# Fitting a nanobody to the strands and loops of FimC

How does a binder grip a surface made largely of backbone and small side chains? This site on FimC, a chaperone from Enterobacteriaceae, mixes polar backbone groups that need hydrogen-bond partners with a little hydrophobic surface and two flexible, positively charged arginines.

The target: MQSWTDTGDGKTRGPFIVTPPLFRLDAQKEQSLRISWTGAAVAEDRESLFYLNVRTIPATPKDDEEKNILKLIFKTRLKLFFRPKNLDGTPAEACKNLQFQRHGSAISITNNAAFYVVFDSLLLGSTPVPKADMVAPKSTVQIEIPSTAAARNVNWHCITDYGNASEKFEARSQ

The starting nanobody: QVQLVESGGGLVQVGGSLRLSCVVSGSIFSDYLVGWYRQAPGKRREMVADIYHDGGTLYAGSVKGRFTISRDNAKKTSYLQMNNVKPEDTGVYYCRLLGYDEYWGQGTQVTVSS

The two are predicted to dock like this:
């Protein structure tokens, strides 16, 4: 098994070291990974997003006679948030205070807070918006909406710091 | 016992080039991140570049495109190639090993003159 972090582009390393970086994991066994910030500069006024990767490494055959062996590679990729101390507001306030604006076949979602907002759900009336994943700090995303979504009311839940769904929030898109 | 010795520092003109070396003695190197840090007089020590055990790199924004970090695991050595140097690059440059433990070198002075 290999472990490392990246910035989301698949090639630039995140400012973390993961120990151990290479390990064997047998069936029914566990391995703890330590993720440590290296001290490299990161934005101080907002959360930053990185990714933790864990990948299997296929065994090298001892001889060439085992040509019919299927080799499987599994990669687990998790969001890794770096949260500076003393950011203004809270993650819950960031979720609550999202702004929605409708532009014909699209909706703009603005996050003015210093925290990532990760959706558990987002609906226009009763119509799900499944392409909504998250909104970066101090950013706006524009998402195409289903042609059947006529309602102006928006309701959503966020994923909290504890991995569960937040309370429901509602707003009217402008 | 693990020791880090930096070399290759000195005087360099603005726009010039310099190559720093960090040689590691002892039994560790291959599984460790190697970092280069610098400290100007009256300023905090700052990261310049990191190179991971597998060759992945990270650079400070102020040096990206001008500096290149590399490593040779067989020689237990890291290099920092400094190109197109600026006055702001003046300082003491330190080598760092980071893994299960953390180790620092004694540093090498780089002075950029006009």

All structures and outcomes here come from computation, not measurement. Numbering is sequential along each chain rather than following an antibody scheme. Each mutant is built on the running best and compared with it. Mutated positions always belong to the binder, and the residues they touch belong to the target.

## The CDR2 and CDR3 contacts

The first mutant combines D to E at position 50, in CDR2, with Y to N at position 100, in CDR3. D50 only grazes target T38 and A40, while Y100 rests against T19. In this model, the pair appears to leave the nanobody worse at binding. No reliable pose emerges, so losing the ring against T19 is only a possible cause.

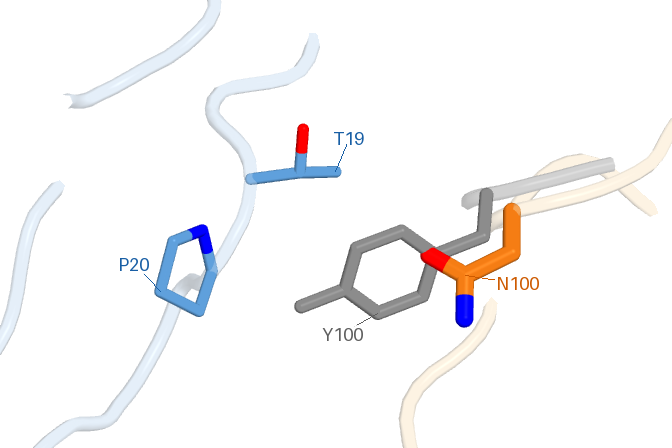
Y to N at position 100, overlaid on the earlier pose, with the old side chain gray, the new one orange, and target T19 and P20 blue. Throughout, dashed lines are the polar contacts of just the one model drawn; some don't hold up in repeat predictions, and the text doesn't count them.

Next come Y to K at position 52 and L to A at position 98. Y52 lies against R13 and F16 and hydrogen-bonds to the backbone of G14 and F16; L98 touches I17 and T38. Predicted binding suffers. The pose is uncertain, but both mutations give up nonpolar surface, which may be the cost.

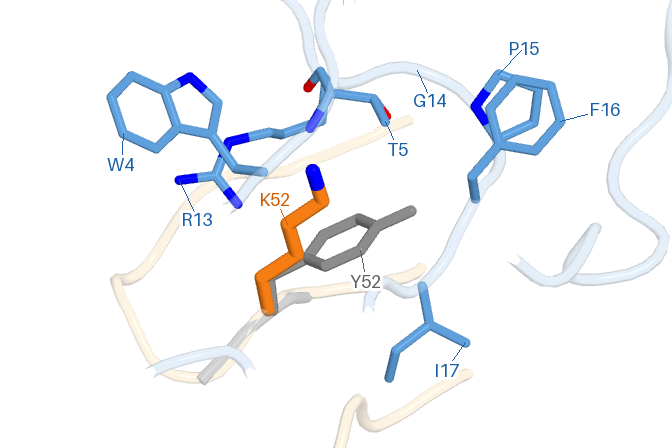
Y to K at position 52, overlaid on the earlier pose near target R13 through I17.

The next mutation is L to H at position 58, where leucine touches P15. Predicted affinity increases greatly, and this becomes the running best. H58 leans on R13 and hydrogen-bonds to its backbone, an interaction unavailable to leucine's side chain and a likely source of the gain. Elsewhere, binder L33 meets T38, L98 trades T38 for S36, and Y100 gains a backbone hydrogen bond to R34.

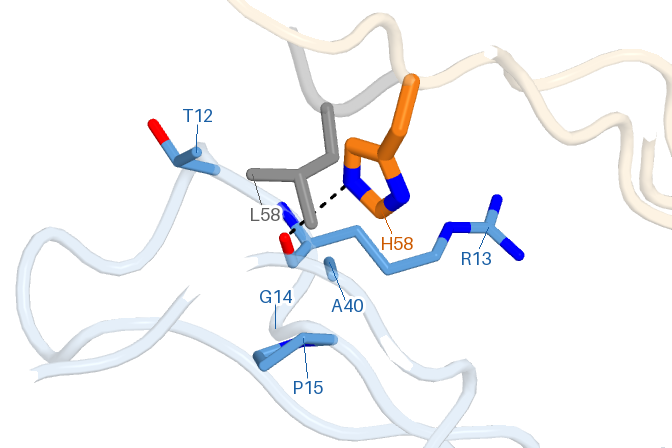
L to H at position 58, beside target R13, G14 and P15.

Y to F at position 52 and H to R at position 58 then alter both side chains that bond to the backbone between R13 and F16. Modelled affinity sinks far below the running best. Disturbing both anchors together may be responsible, though there is no dependable structure to check.

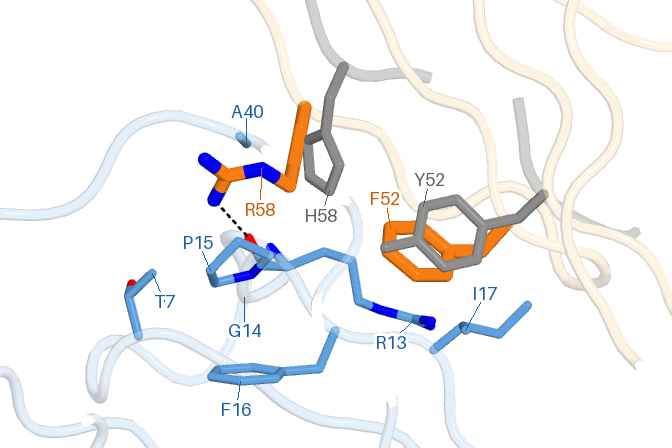
Y to F at position 52 and H to R at position 58, near target R13 through I17 and A40.

Another mutant pairs H to D at position 53 with Y to D at position 100, replacing rings that sit against P21 and T19, respectively. Computed binding worsens sharply, with no clear pose. Short carboxylates are costly to pull out of water and probably substitute poorly for those rings.

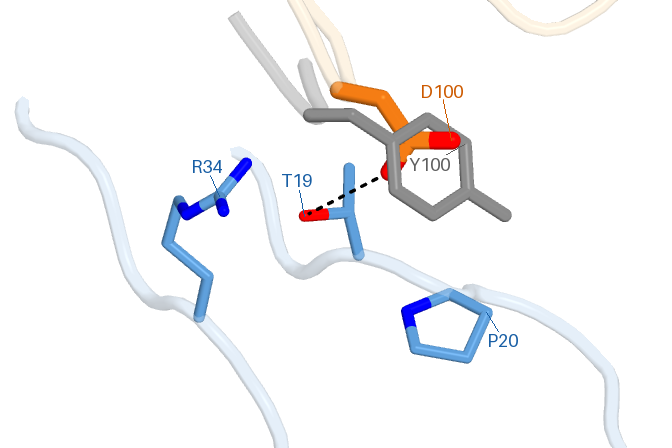
Y to D at position 100, beside target T19, P20 and R34.

## Positions 52 and 96 and the target backbone

Now Y to W at position 52 accompanies R to M at position 96. Besides its backbone bonds, Y52 at this stage touches R13, F16 and I17, while R96 hydrogen-bonds to the backbone of T38. Introduced together, the mutations are predicted to impair binding severely. No convincing complex forms, perhaps because methionine cannot donate arginine's hydrogen bond, or because tryptophan is too bulky.

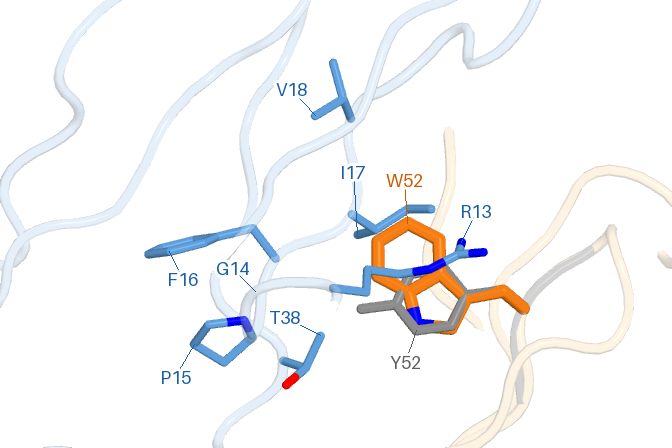
Y to W at position 52, overlaid on the earlier pose near target R13, F16 and I17.

Y to V at position 52 and R to L at position 96 put branched hydrocarbons at the same two contacts. In the model, the nanobody appears far worse at binding and has no settled placement. Neither side chain can form hydrogen bonds, a plausible handicap.

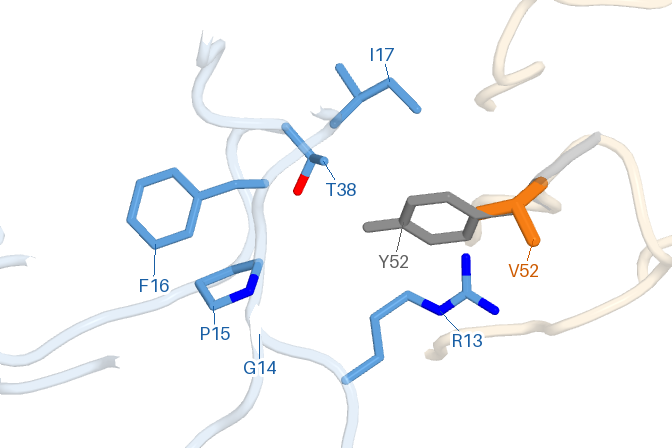
Y to V at position 52, overlaid on the earlier pose near target R13, F16 and I17.

Y to S at position 52 and R to Y at position 96 offer hydroxyls to those backbone partners instead. Predicted binding suffers badly, again without a trustworthy pose. Reach and shape may matter as much as polarity, although none of these three mutants separates the two positions.

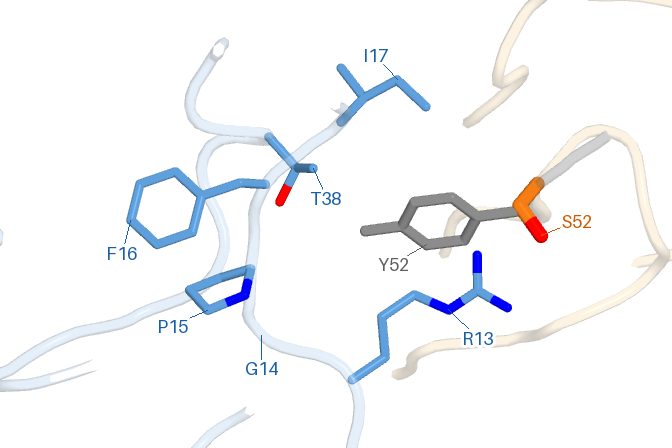
Y to S at position 52, overlaid on the earlier pose near target R13, F16 and I17.

## Around target R13 and R34

The next mutant carries Y to F at position 52 and Y to W at position 100. The former removes the hydroxyl facing G14 and F16; the latter enlarges the ring on T19. Predicted affinity increases, and both mutations enter the running best.

F52 touches R13 and I17 without the backbone bonds. W100 keeps its backbone bond to R34 and spreads across target T19, S32, L33 and R34, coverage that plausibly helps. On the binder, D31 also reaches P21, the G99 backbone bonds to S36, and D101 forms a salt bridge with R34, while M47 leaves A40 and H58 leaves R13.

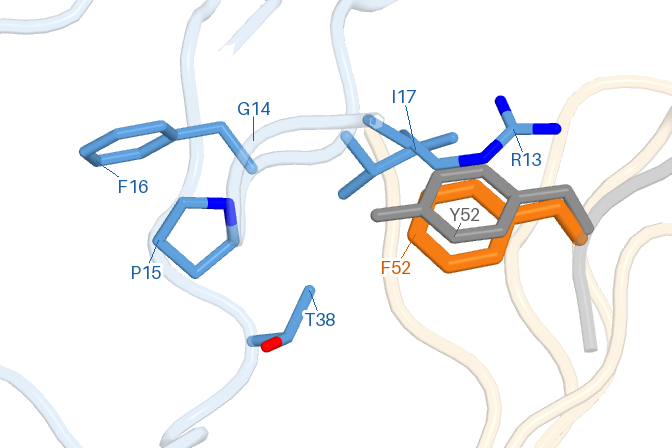
Y to F at position 52, near target R13, G14, F16 and I17.

G to P at position 56 replaces a flexible residue that scarcely reaches R13. Modelled binding holds about level, so the running best keeps glycine. Proline settles against R13 and F52 picks up F16, but G99 loses its bond to S36, possibly offsetting the gains.

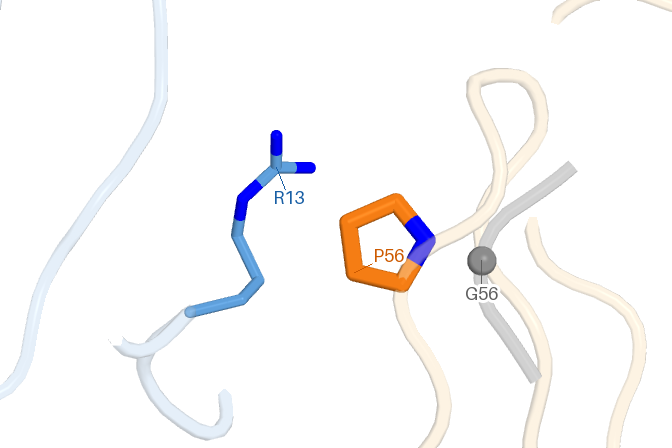
G to P at position 56, beside target R13.

W to Y at position 100 shrinks the ring spanning T19 and the stretch from S32 to R34. This mutation alone greatly impairs predicted binding. Tyrosine retains only T19 and the backbone bond to R34. The G99 and D101 interactions vanish too, although M47, F52 and H58 recover contacts. This isolates tryptophan's benefit, which likely comes from its broad face lying against several residues at once.

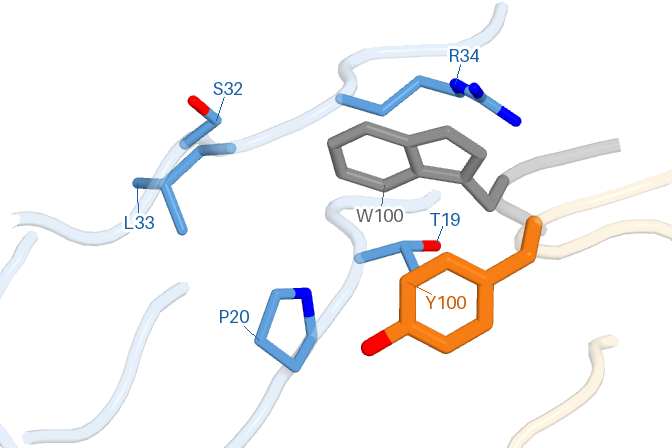
W to Y at position 100, beside target T19, S32, L33 and R34.

F to D at position 52 puts a negative charge where the ring meets R13 and I17. In this model, the nanobody appears to bind less well. D52 does form a salt bridge with R13, but it loses I17, and binder D31, L33 and G99 lose contacts as M47 and H58 regain theirs. Charge pairing apparently cannot repay the lost packing.

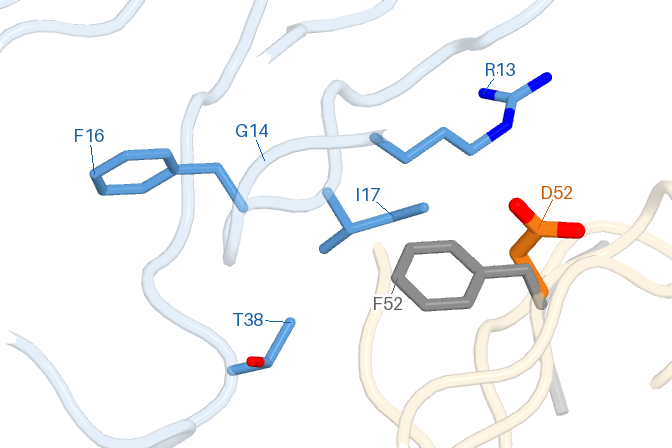
F to D at position 52, near target R13, F16 and I17.

## Beside the target's T38 to A40 loop

D to G at position 50 now comes with G to P at position 56. D50 has no consistent target partner, and G56 just brushes R13. Predicted binding improves, and both mutations are carried forward.

P56 rests on R13, and the binder's framework M47 lies along T38, G39 and A40. The G99 and D101 interactions are lost, as is W100's contact with target L33. Since proline alone makes little difference, the gain points to G50, by itself or together with proline. Removing aspartate may let the framework approach the target loop.

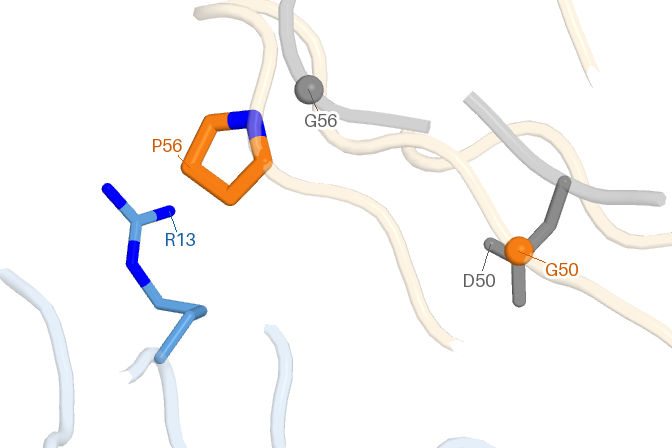
G to P at position 56 and D to G at position 50, with target R13.

Next are R to W at position 96, which bonds to the T38 backbone, and G to K at position 99, which skims T19, R34 and S36. Expected affinity falls far below the running best. The binding geometry is unresolved, leaving a lost hydrogen bond and crowding as possible explanations.

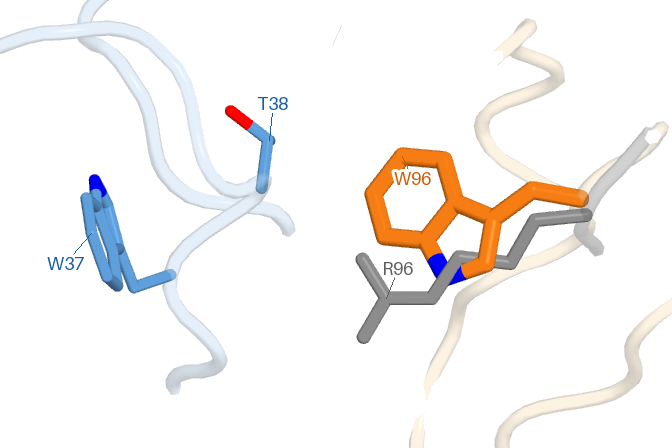
R to W at position 96, overlaid on the earlier pose beside target W37 and T38.

## The patch at target R13, F16 and I17

F to L at position 52 is paired with P to H at position 56. F52 now touches R13, F16 and I17, and P56 touches R13. Computed binding worsens. H56 still meets R13, but L52 reaches only I17, so reduced coverage, the loss of proline's rigidity, or both may be responsible.

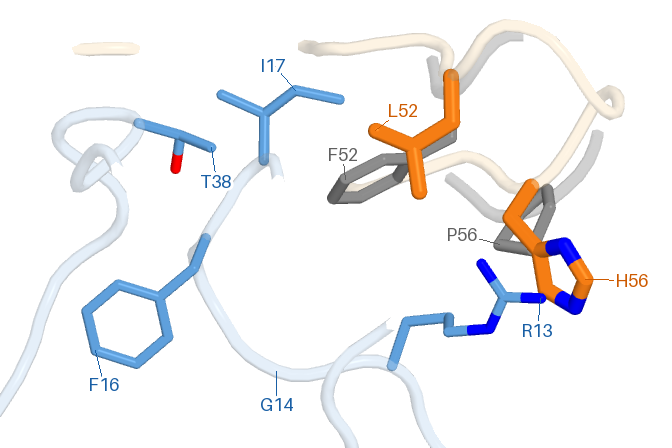
F to L at position 52 and P to H at position 56, near target R13, F16 and I17.

F to R at position 52 replaces the same ring, alongside H to M at position 58, where histidine now rests on A40. Together they strongly impair predicted binding. R52 restores the backbone bonds to G14 and F16 but presses its positive charge against R13, which probably repels it. M58 touches T38, while binder D31 and L33 lose P21 and T38, respectively.

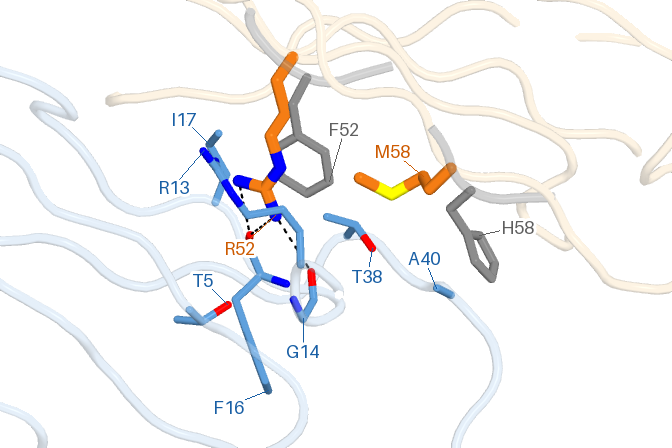
F to R at position 52 and H to M at position 58, near target R13, F16, T38 and A40.

L to I at position 33 reshapes a CDR1 residue touching I17 and T38, while F to Y at position 52 returns a hydroxyl to the ring on R13, F16 and I17. In the model, the nanobody appears far worse at binding, and no reliable contacts are available to explain why. Earlier designs accommodate Y52, which casts suspicion on isoleucine's branching without isolating it.

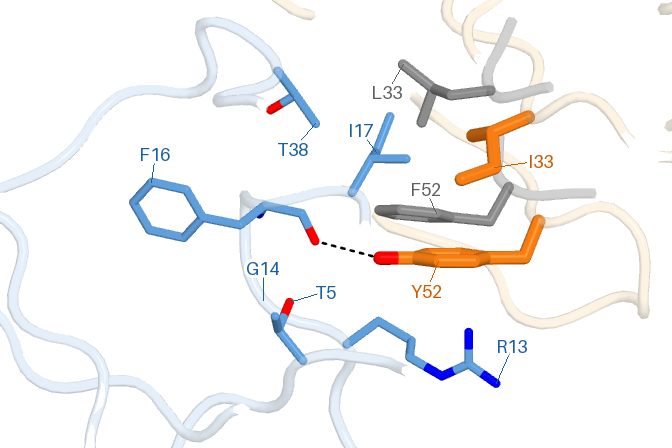
F to Y at position 52 and L to I at position 33, near target R13, F16, I17 and T38.

## What FimC asks of a binder

The overall best design carries D to G at position 50, Y to F at position 52, G to P at position 56, L to H at position 58 and Y to W at position 100. It has a confidently modelled interface and is predicted to bind far better than the start.

Its sequence: QVQLVESGGGLVQVGGSLRLSCVVSGSIFSDYLVGWYRQAPGKRREMVAGIFHDGPTHYAGSVKGRFTISRDNAKKTSYLQMNNVKPEDTGVYYCRLLGWDEYWGQGTQVTVSS

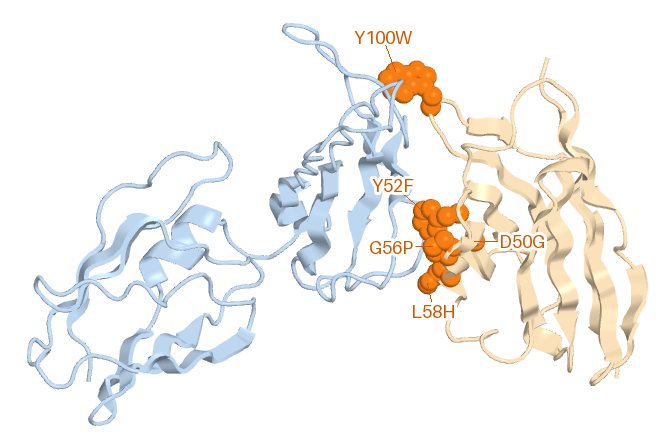
The final complex, with the target pale blue, the binder pale orange, and side chains that differ from the start as orange spheres.

The predictions favor two aromatic anchors: tryptophan at position 100 against target T19 and R34, and phenylalanine at position 52 across R13, F16 and I17, though its advantage over tyrosine is not established. They prefer histidine to leucine at position 58, and favor glycine at 50 alongside proline at 56.

Around these, the favored binder keeps Y37 and R96 as hydrogen-bond donors to the T38 backbone, D54 as the charge partner for R13, and D31 and H53 against P21. Its hydrophobic L33, M47 and L98 cover I17, S36 and the T38 to A40 loop.

The predictions disfavor a smaller side chain at 100 and aspartate at 52, even with its salt bridge. Paired mutations also argue, less directly, against replacing R96 or putting small or positively charged residues at 52.